A nanobody against a bacterial four helix bundle protein

Near the end of the target's chain, an arginine stood out from a helix, offering a positive tip to acidic partners and a long hydrocarbon stem to nonpolar ones. The target was a bacterial four helix bundle protein, possibly a single domain of it, and the binder was a nanobody of 120 residues. The structures and outcomes described here were computed by a structural model, so they are plausible predictions that no experiment has checked.

The target sequence: MPPYDITERTFEFAVQIVDLCVRRGERPGAPRRISDQLLKAGTSIGANVEEGQAGQSRADFISKNAIALKEARETAYWLRLLKRTLLVGSSEVETLLAEAEELKRILGAIVCRAKENA

The starting nanobody: QVQLQESGGGLVQPGGSLRLSCTASESLSNLLDMGWYRQISGKERELVARIYIPYPETDYSDSVKGRFTITRDNTKNTVYLQMNSLKRGDTAVYYCNAARITRSGLEDIWGQGTQVTVSS

Predicted starting complex, target first:
């Protein structure tokens, strides 16, 4: 039971994304549309990591973690957008953006390593 | 910090066998992969065999396929390399390696190395 494994970390990130999106999605228009996209991308990271842990092959593991990486990139994009438009409090968004950027790096390294093999 | 402890090297005649062991200081479930590299004198370190933790696959270099077998024992946090039909060209320092998932990326962990010498 690793305390810092990628599965637990991406689940905790998803919780924080849900929290942000629930509080910020009440206003119609751009706030709600952006929150819907952020919610979808931000929670999908962990969902795909979980699916990759249940994988039966290297190809499946790579595929699921590559999808998780794609979702982390999209999540970072929406968080950067929120930061620049000041639609939400900046410290919360900055914290989540920093985490999304770390998840991009970790997932990228995992996929790259899994692809490297002889 | 995760540490790797290797054992099982030594001197053997051509055609002989050795079994290398590598024990991790914590559960293998925290690792992406684990395996063996070797450094033949005067050459770069090269992959020998690798076992993956999240899925049931192994990789072998072409030079050892059919002769070497990598296995794991999760209850002992140990990976084994069974080396059969050893040849003089297998003489090298063998290093255990693991890829550990950390908060900031992947970390390569290396053992100290164990000498395998195949000599007639």
């Amino acid at each position: 039971m690793p305390p810092y494994d990628i599965t637990e970390r991406t689940f905790e990130f998803a919780v924080q994304i849900v929290d942000l999106c629930v509080r910020r999605g009440e206003r119609p228009g751009a706030p709600r549309r952006i929150s819907d996209q952020l919610l979808k991308a931000g929670t999908s990271i962990g969902a795909n990591v979980e699916e990759g842990q249940a994988g039966q092959s290297r190809a499946d593991f790579i595929s699921k973690n590559a999808i998780a990486l794609k979702e982390a990139r999209e999540t970072a994009y929406w968080l950067r957008l929120l930061k620049r438009t000041l639609l939400v409090g900046s410290s919360e968004v900055e914290t989540l953006l920093a985490e999304a950027e770390e998840l991009k790096r970790i997932l990228g390294a995992i996929v790259c390593r899994a692809k490297e093999n002889a | 910090q995760v540490q790797l402890q290797e054992s099982g090297g030594g001197l053997v005649q051509p055609g002989g066998s050795l079994r290398l062991s590598c024990t991790a200081s914590e559960s293998l479930s925290n690792l992406l992969d684990m395996g063996w590299y070797r450094q033949i004198s005067g050459k770069e370190r090269e992959l020998v065999a690798r076992i993956y933790i999240p899925y049931p696959e192994t990789d072998y270099s072409d030079s050892v396929k059919g002769r070497f077998t990598i296995t794991r024992d999760n209850t002992k946090n140990t990976v084994y390399l069974q080396m059969n039909s050893l040849k003089r060209g297998d003489t090298a320092v063998y290093y255990c390696n693991a890829a550990r998932i950390t908060r900031s990326g992947l970390e390569d962990i290396w053992g100290q190395g164990t000498q395998v010498t195949v000599s007639s």

Numbering runs sequentially along each chain, without an antibody scheme. That arginine was the target's Arg113, and all three binding loops reached it. CDR1 also lay against the target's Phe61 and Ile110, CDR2 covered Ser57, Arg58, Phe61 and Asn117, and CDR3 stretched from Ala109 and Ile110 to Tyr4 and Arg9. Every mutation was made in the nanobody, on the best design so far.

Trial 1. Asparagine went in place of Arg50, and aspartate in place of Thr102. Arg50, in CDR2, had hydrogen-bonded to the target's Asn117 while sitting near the like charge of Arg113; Thr102, in CDR3, had grazed the target's Arg9 and Ile106. The result was expected to be a far weaker binder, and the starting design stayed. The model could not place this variant reliably, leaving no contacts to explain the loss.

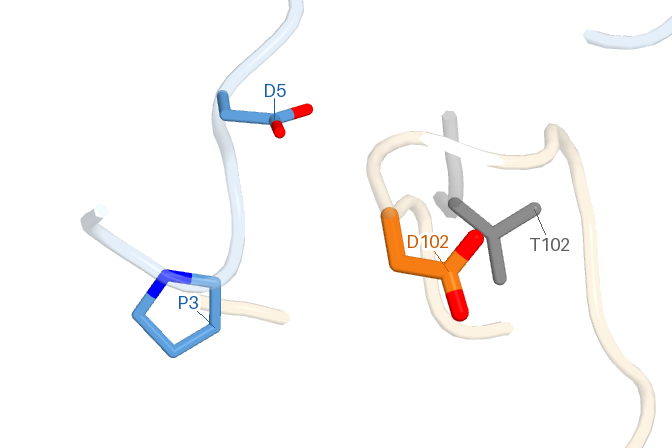
Aspartate in place of Thr102 near the target's Pro3 and Asp5, with the old side chain gray, the new one orange and target residues blue. Throughout, dashed lines are the polar contacts of just the one model drawn; the discussion ignores those that don't recur across predictions.

Trial 2. Tryptophan was tried in place of Tyr52, with serine in place of Thr102. The CDR2 tyrosine had rested on the target's Asn117 and hydrogen-bonded to it, while the threonine made only glancing contact. The calculation favored the pair, which became the best design so far. Trp52 lay across the target's Arg58, Arg113 and Ala114, and the binder's Arg50 gained a salt bridge to Glu116. Ser102 remained peripheral, so the broad indole ring was the likelier contributor, though it was not tested alone.

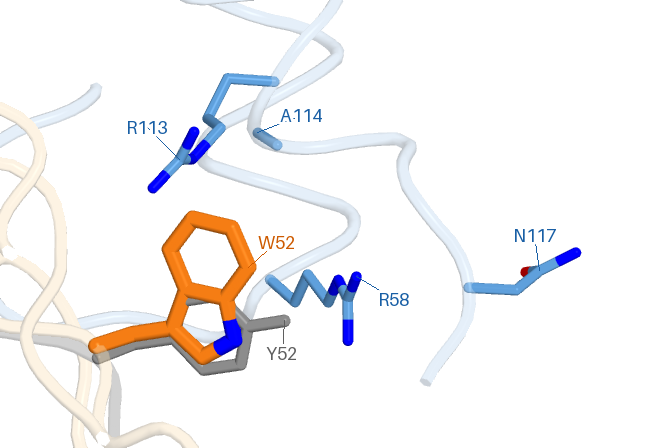
Tryptophan in place of Tyr52, with the target's Arg58, Arg113, Ala114 and Asn117.

Trial 3. Glutamine in place of Asp108 neutralized a CDR3 residue that had formed a salt bridge with the target's Arg113. The design ranked about the same and was not kept. Gln108 hardly reached the arginine, suggesting that this bridge was dispensable, perhaps because the binder's Asp33 supplied another.

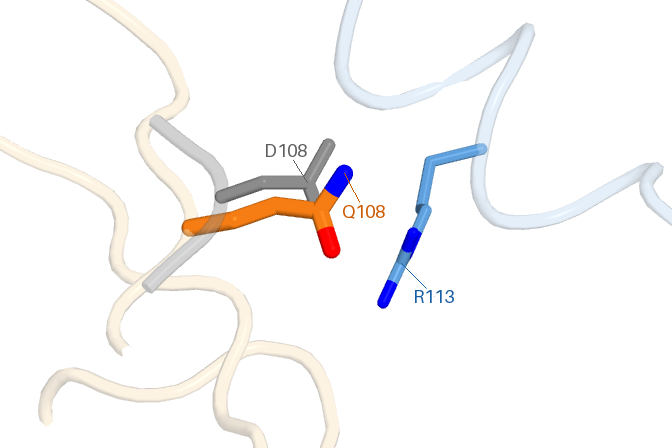
Glutamine in place of Asp108, with the target's Arg113.

Trial 4. Here the mutations were tyrosine in place of Asp33 and glutamine in place of Trp52. The CDR1 aspartate had paired with the target's Arg113, and the tryptophan had covered Arg58, Arg113 and Ala114. Together they were predicted to diminish binding sharply, and were dropped. Tyr33 packed against the target's Arg113 and Asn117 and hydrogen-bonded to the former, while Gln52 offered just a hydrogen bond to Asn117. The binder's Leu32 left Ile110, and its Arg50 left Glu116. The new polar contacts apparently could not repay the lost packing and charge pairing.

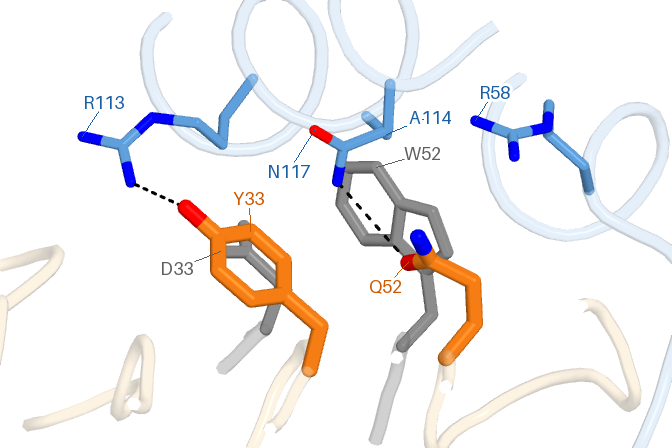
Glutamine in place of Trp52 and tyrosine in place of Asp33, with the target's Arg58, Arg113, Ala114 and Asn117.

Trial 5. Valine stood in place of Leu32, and histidine in place of Arg50. The CDR1 leucine had nestled against the target's Phe61, Ile110 and Arg113; the arginine had bridged to Glu116 despite the nearby Arg58 and Arg113. This variant ranked lower and was set aside. Val32 only brushed the target's Ile110, and His50 settled on Asn117 with a hydrogen bond. Either shorter side chain could have accounted for the loss, by falling short of its former partners.

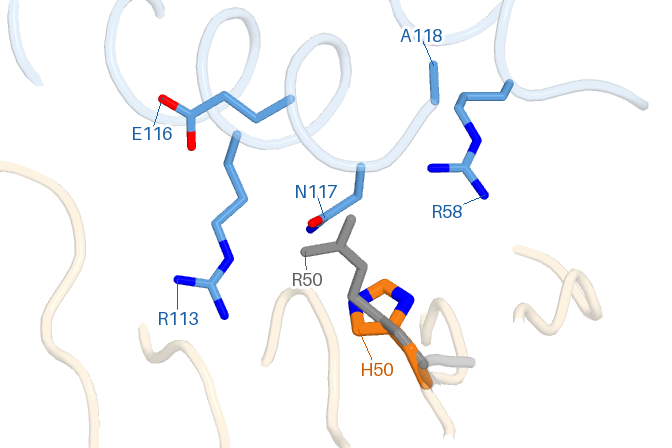
Histidine in place of Arg50, with the target's Arg58, Arg113, Glu116, Asn117 and Ala118.

Trial 6. Lysine in place of Asp59 came with glutamate in place of Ala99. The CDR2 aspartate had formed a salt bridge with the target's Arg58 and touched Ala118, while the CDR3 alanine had scarcely met Arg113. The calculation strongly disfavored the combination, so it went no further. Glu99 did pair with the target's Arg113, but Lys59 merely skimmed Asn117. The binder's Trp52 traded Arg58 for Phe61, its Leu32 lost Phe61, and its Arg50 lost Glu116. One or both new charges probably unsettled the surrounding fit.

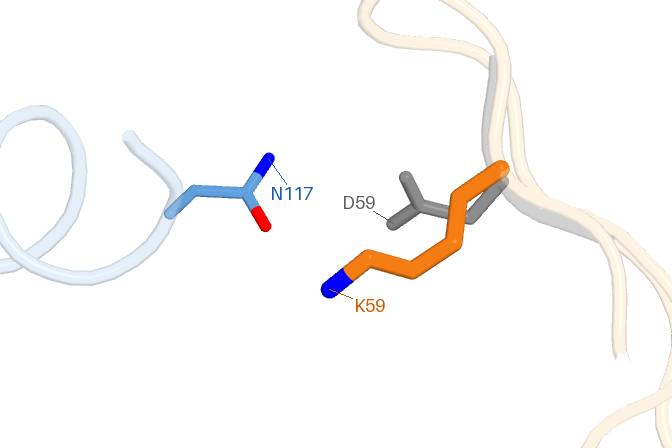
Lysine in place of Asp59 near the target's Asn117, with the old binder laid onto the new pose.

Trial 7. This trial put isoleucine in place of Tyr55 and glutamate in place of Asp108. The CDR2 tyrosine had lain on the target's Ser57, Arg58 and Phe61, and the aspartate had bridged to Arg113. Predicted binding was essentially unchanged, and neither was retained. Glu108 preserved the bridge, while Ile55 kept only the target's Phe61. Fresh contacts from the binder's Asn30, Pro54 and Pro56 to the target's Tyr4, Gln53 and Gln56, respectively, may have compensated.

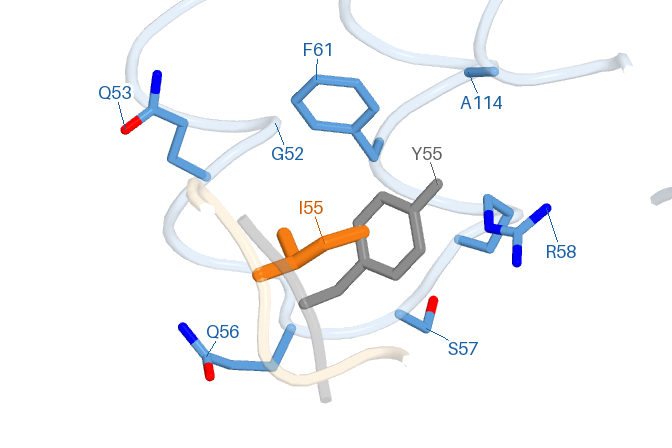
Isoleucine in place of Tyr55, with the target's Gln53, Gln56, Ser57, Arg58 and Phe61.

Trial 8. CDR3 received phenylalanine in place of Ser102 and tyrosine in place of Leu106. The serine had been at the fringe, near the target's Arg9 and Ile106, whereas the leucine had packed against Ala109, Ile110 and Arg113. The mutations were expected to hurt and were discarded. Phe102 found little to hold, and Tyr106 lost the target's Ile110. A flat ring may have fitted this helical surface less closely than leucine did.

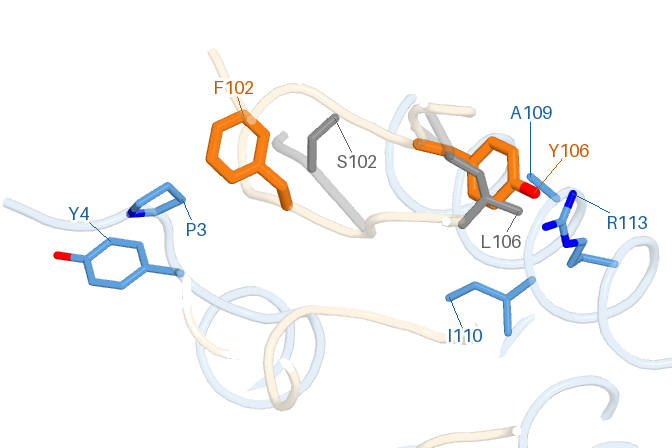
Tyrosine in place of Leu106 and phenylalanine in place of Ser102, with the target's Pro3, Tyr4, Ala109, Ile110 and Arg113.

Trial 9. Arginine was placed in CDR2 in place of Glu57, and asparagine in CDR3 in place of Arg103. The glutamate had packed on the target's Arg58 and hydrogen-bonded to its backbone. Arg103 had packed on and hydrogen-bonded to the target's Tyr4, and its backbone had bonded to the like-charged Arg9. The ranking barely moved, and the best design so far stood. Arg57 still lay against the target's Arg58, which lost the binder's Trp52 and Asp59, and Asn103 rested on Pro2. The contacts did not explain why these losses cost so little.

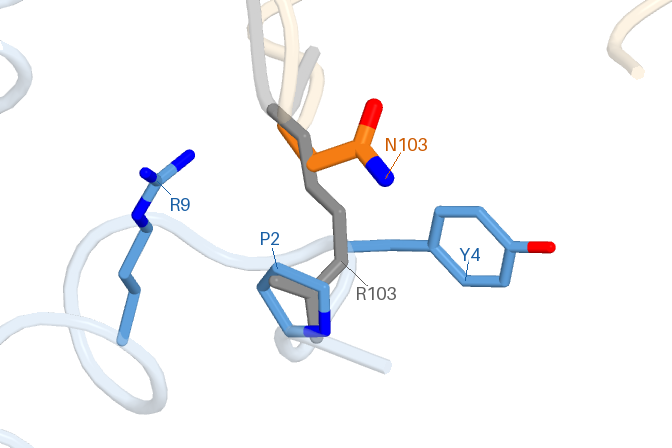
Asparagine in place of Arg103, with the target's Pro2, Tyr4 and Arg9.

Trial 10. Arginine in place of Glu57 returned, now with glutamate in place of Arg103, so the same contacts with the target's Arg58, Tyr4 and Arg9 were at stake. This version was expected to be a weaker binder and was not adopted. The pose shifted, Glu103 found no lasting partner, and Arg57 faced the target's Arg58 without packing on it. The binder's Trp52 and Asp59 again lost Arg58, and its Arg50 lost Glu116. Since only position 103 differed from trial 9, an acid there seemed less suitable than a neutral amide.

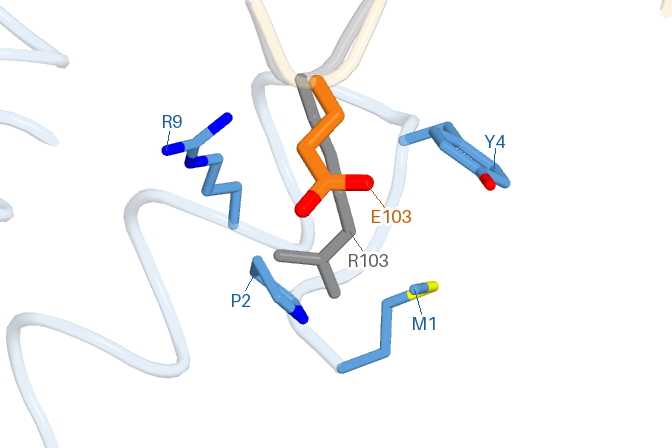
Glutamate in place of Arg103, with the target's Met1, Pro2, Tyr4 and Arg9.

Trial 11. Valine in place of Ala99 was combined with threonine in place of Ile101, both in CDR3. The alanine had just grazed the target's Arg113, and the isoleucine had packed on Ile6 and Ile110. The design ranked higher and became the best so far. Val99 pressed against the target's Arg113, while Thr101 lay on Ile106 and Ile110 and hydrogen-bonded to the backbone of Tyr4. A closer fit from either or both may have outweighed the salt bridges lost by the binder's Arg50 and Asp108.

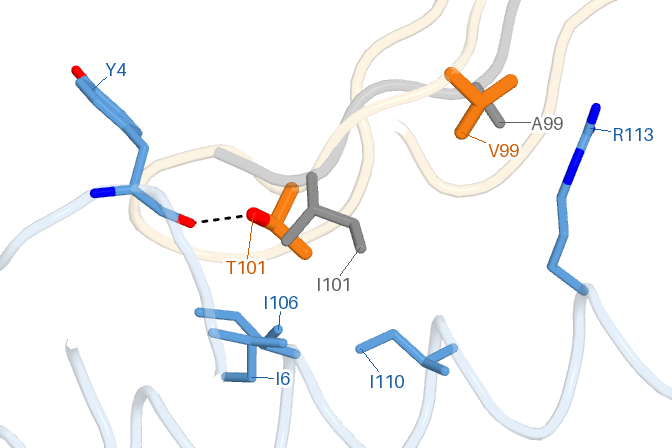
Threonine in place of Ile101 and valine in place of Ala99, with the target's Tyr4, Ile6, Ile106, Ile110 and Arg113.

Trial 12. Phenylalanine went in place of Trp52, and threonine in place of Ser102. The tryptophan had spanned the target's Arg58, Arg113 and Ala114; the serine had brushed Tyr4, Arg9 and Ile106. The pair was disfavored by the calculation and left behind. Thr102 behaved much like serine, but Phe52 exchanged the target's Arg113 for Phe61, and the binder's Tyr55 moved off Arg58 toward the backbone of Gly52 and Gly55. The smaller ring probably could not cover both arginines.

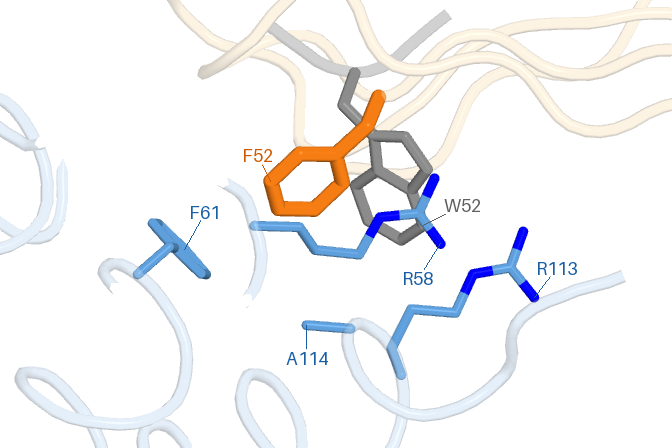
Phenylalanine in place of Trp52, with the target's Arg58, Phe61, Arg113 and Ala114.

Trial 13. Phenylalanine in place of Tyr55 removed only a hydroxyl from a ring lying on the target's Ser57, Arg58 and Phe61. The mutation was predicted to boost binding, making this the best design so far. Phe55 kept those contacts, and the binder's Arg50 regained its bridge to the target's Glu116. The hydroxyl had lacked a steady hydrogen bond to the target, so removing it may have saved the cost of stripping away its water.

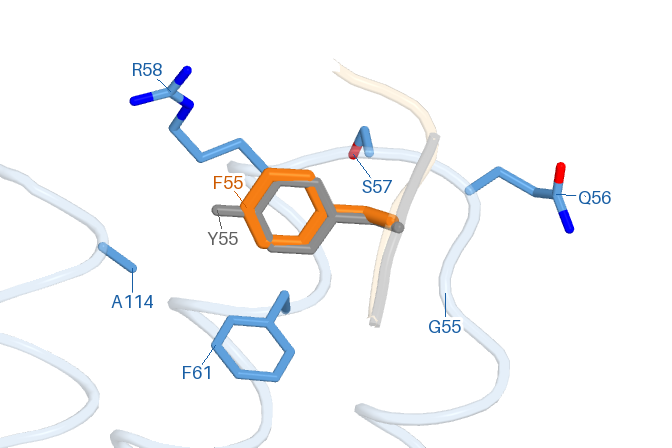
Phenylalanine in place of Tyr55, with the target's Gly55, Gln56, Ser57, Arg58, Phe61 and Ala114.

Trial 14. CDR3 took proline in place of Gly105 and valine in place of Leu106. The glycine had lightly touched the target's Ile106, and the leucine had covered Ala109, Ile110 and Arg113. A weaker binder was expected, so both were dropped. Pro105 made no stable contact, and Val106 reached only the target's Ala109. The binder's Thr101 and Arg103 also lost their hydrogen bonds, suggesting that proline's rigidity or valine's shorter reach had rearranged the loop.

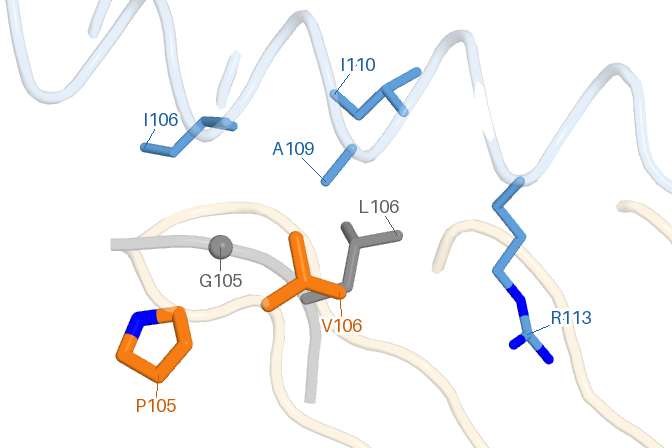
Valine in place of Leu106 and proline in place of Gly105, with the target's Ile106, Ala109, Ile110 and Arg113.

Trial 15. Serine in place of Asp33 took away CDR1's salt bridge to the target's Arg113. The calculation was indifferent, and the aspartate stayed. Ser33 had no consistent partner, but the binder's Asp108 resumed its bridge to Arg113. As in trial 3, one acid seemed able to cover for the other.

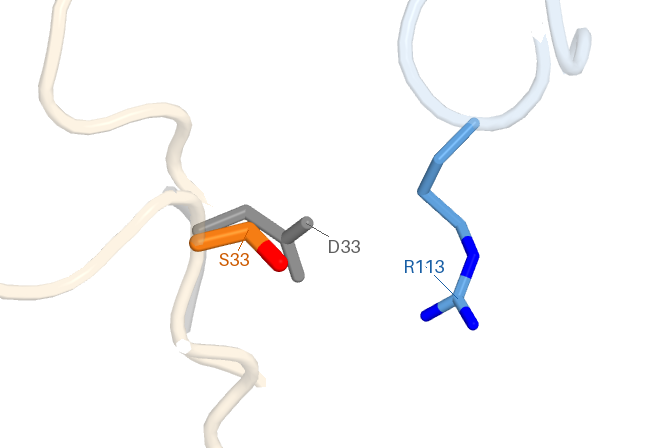
Serine in place of Asp33, with the target's Arg113.

Trial 16. Alanine in place of Arg50 removed both a salt bridge to the target's Glu116 and a like charge near Arg113. It was expected to hurt, and the arginine was retained. Ala50 no longer engaged the target, although the binder's Trp52 picked up Asn117. The long, basic side chain appeared worth its repulsion, consistent with trials 1 and 5.

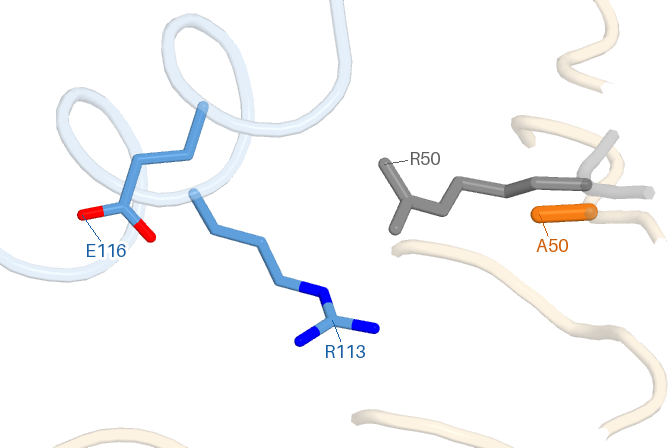
Alanine in place of Arg50, with the target's Arg113 and Glu116.

Trial 17. Aspartate in place of Asn97 accompanied lysine in place of Arg103, both in CDR3. The asparagine had hardly touched the target's Arg113, and the arginine's backbone had hydrogen-bonded to Arg9. The variant ranked level with the best design so far and did not replace it. Asp97 bridged to the target's Arg113, while Lys103 kept the backbone bond and paired with Glu102. These extra bridges may have barely repaid the cost of shedding water.

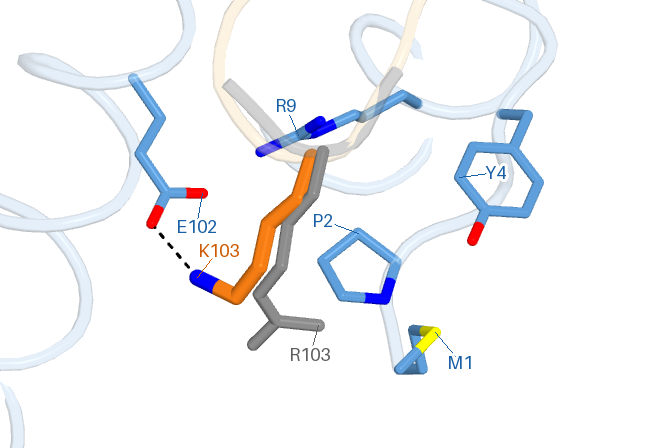
Lysine in place of Arg103, with the target's Met1, Pro2, Tyr4, Arg9 and Glu102.

The best design overall came from trial 13. It carried tryptophan in place of Tyr52, phenylalanine in place of Tyr55, valine in place of Ala99, threonine in place of Ile101 and serine in place of Thr102. It was expected to be a far stronger binder than the start, and its interface was modelled with confidence.

The final nanobody: QVQLQESGGGLVQPGGSLRLSCTASESLSNLLDMGWYRQISGKERELVARIWIPFPETDYSDSVKGRFTITRDNTKNTVYLQMNSLKRGDTAVYYCNAVRTSRSGLEDIWGQGTQVTVSS

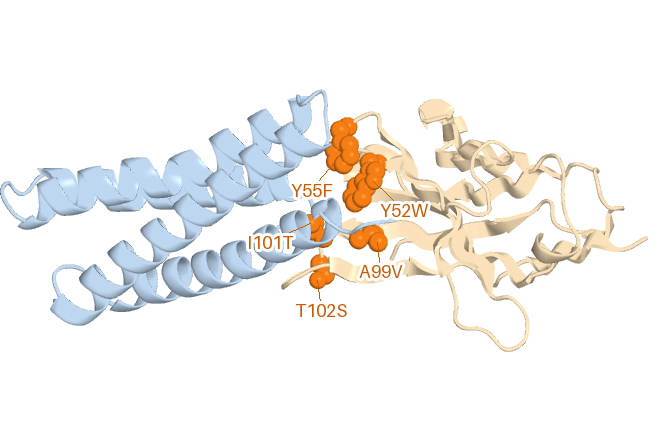
The whole final complex, with the target pale blue, the binder pale orange and the side chains that differ from the start as orange spheres.

What did this target want? The predictions favored close packing around its Arg113, Arg58, Phe61 and Ile110. On the binder, that meant tryptophan at 52 to span both arginines, phenylalanine at 55 against Phe61, and leucines at 32 and 106 long enough to reach Ile110. Valine at 99 and threonine at 101 were favored together, adding packing and a hydrogen bond to the target's backbone. Among the binder's charges, the predictions favored arginine at 50, facing the target's Glu116, and an acid at 33 or 108 seemed enough for Arg113; further salt bridges brought no predicted gain.

The calculation disfavored replacing the binder's Arg50 or putting an acid at 103. It also disfavored designs with a smaller residue at 52, valine at 32, valine or tyrosine at 106, proline at 105, aspartate or phenylalanine at 102, tyrosine at 33, or lysine at 59 with glutamate at 99, although those mutations came in pairs and their separate effects remained uncertain.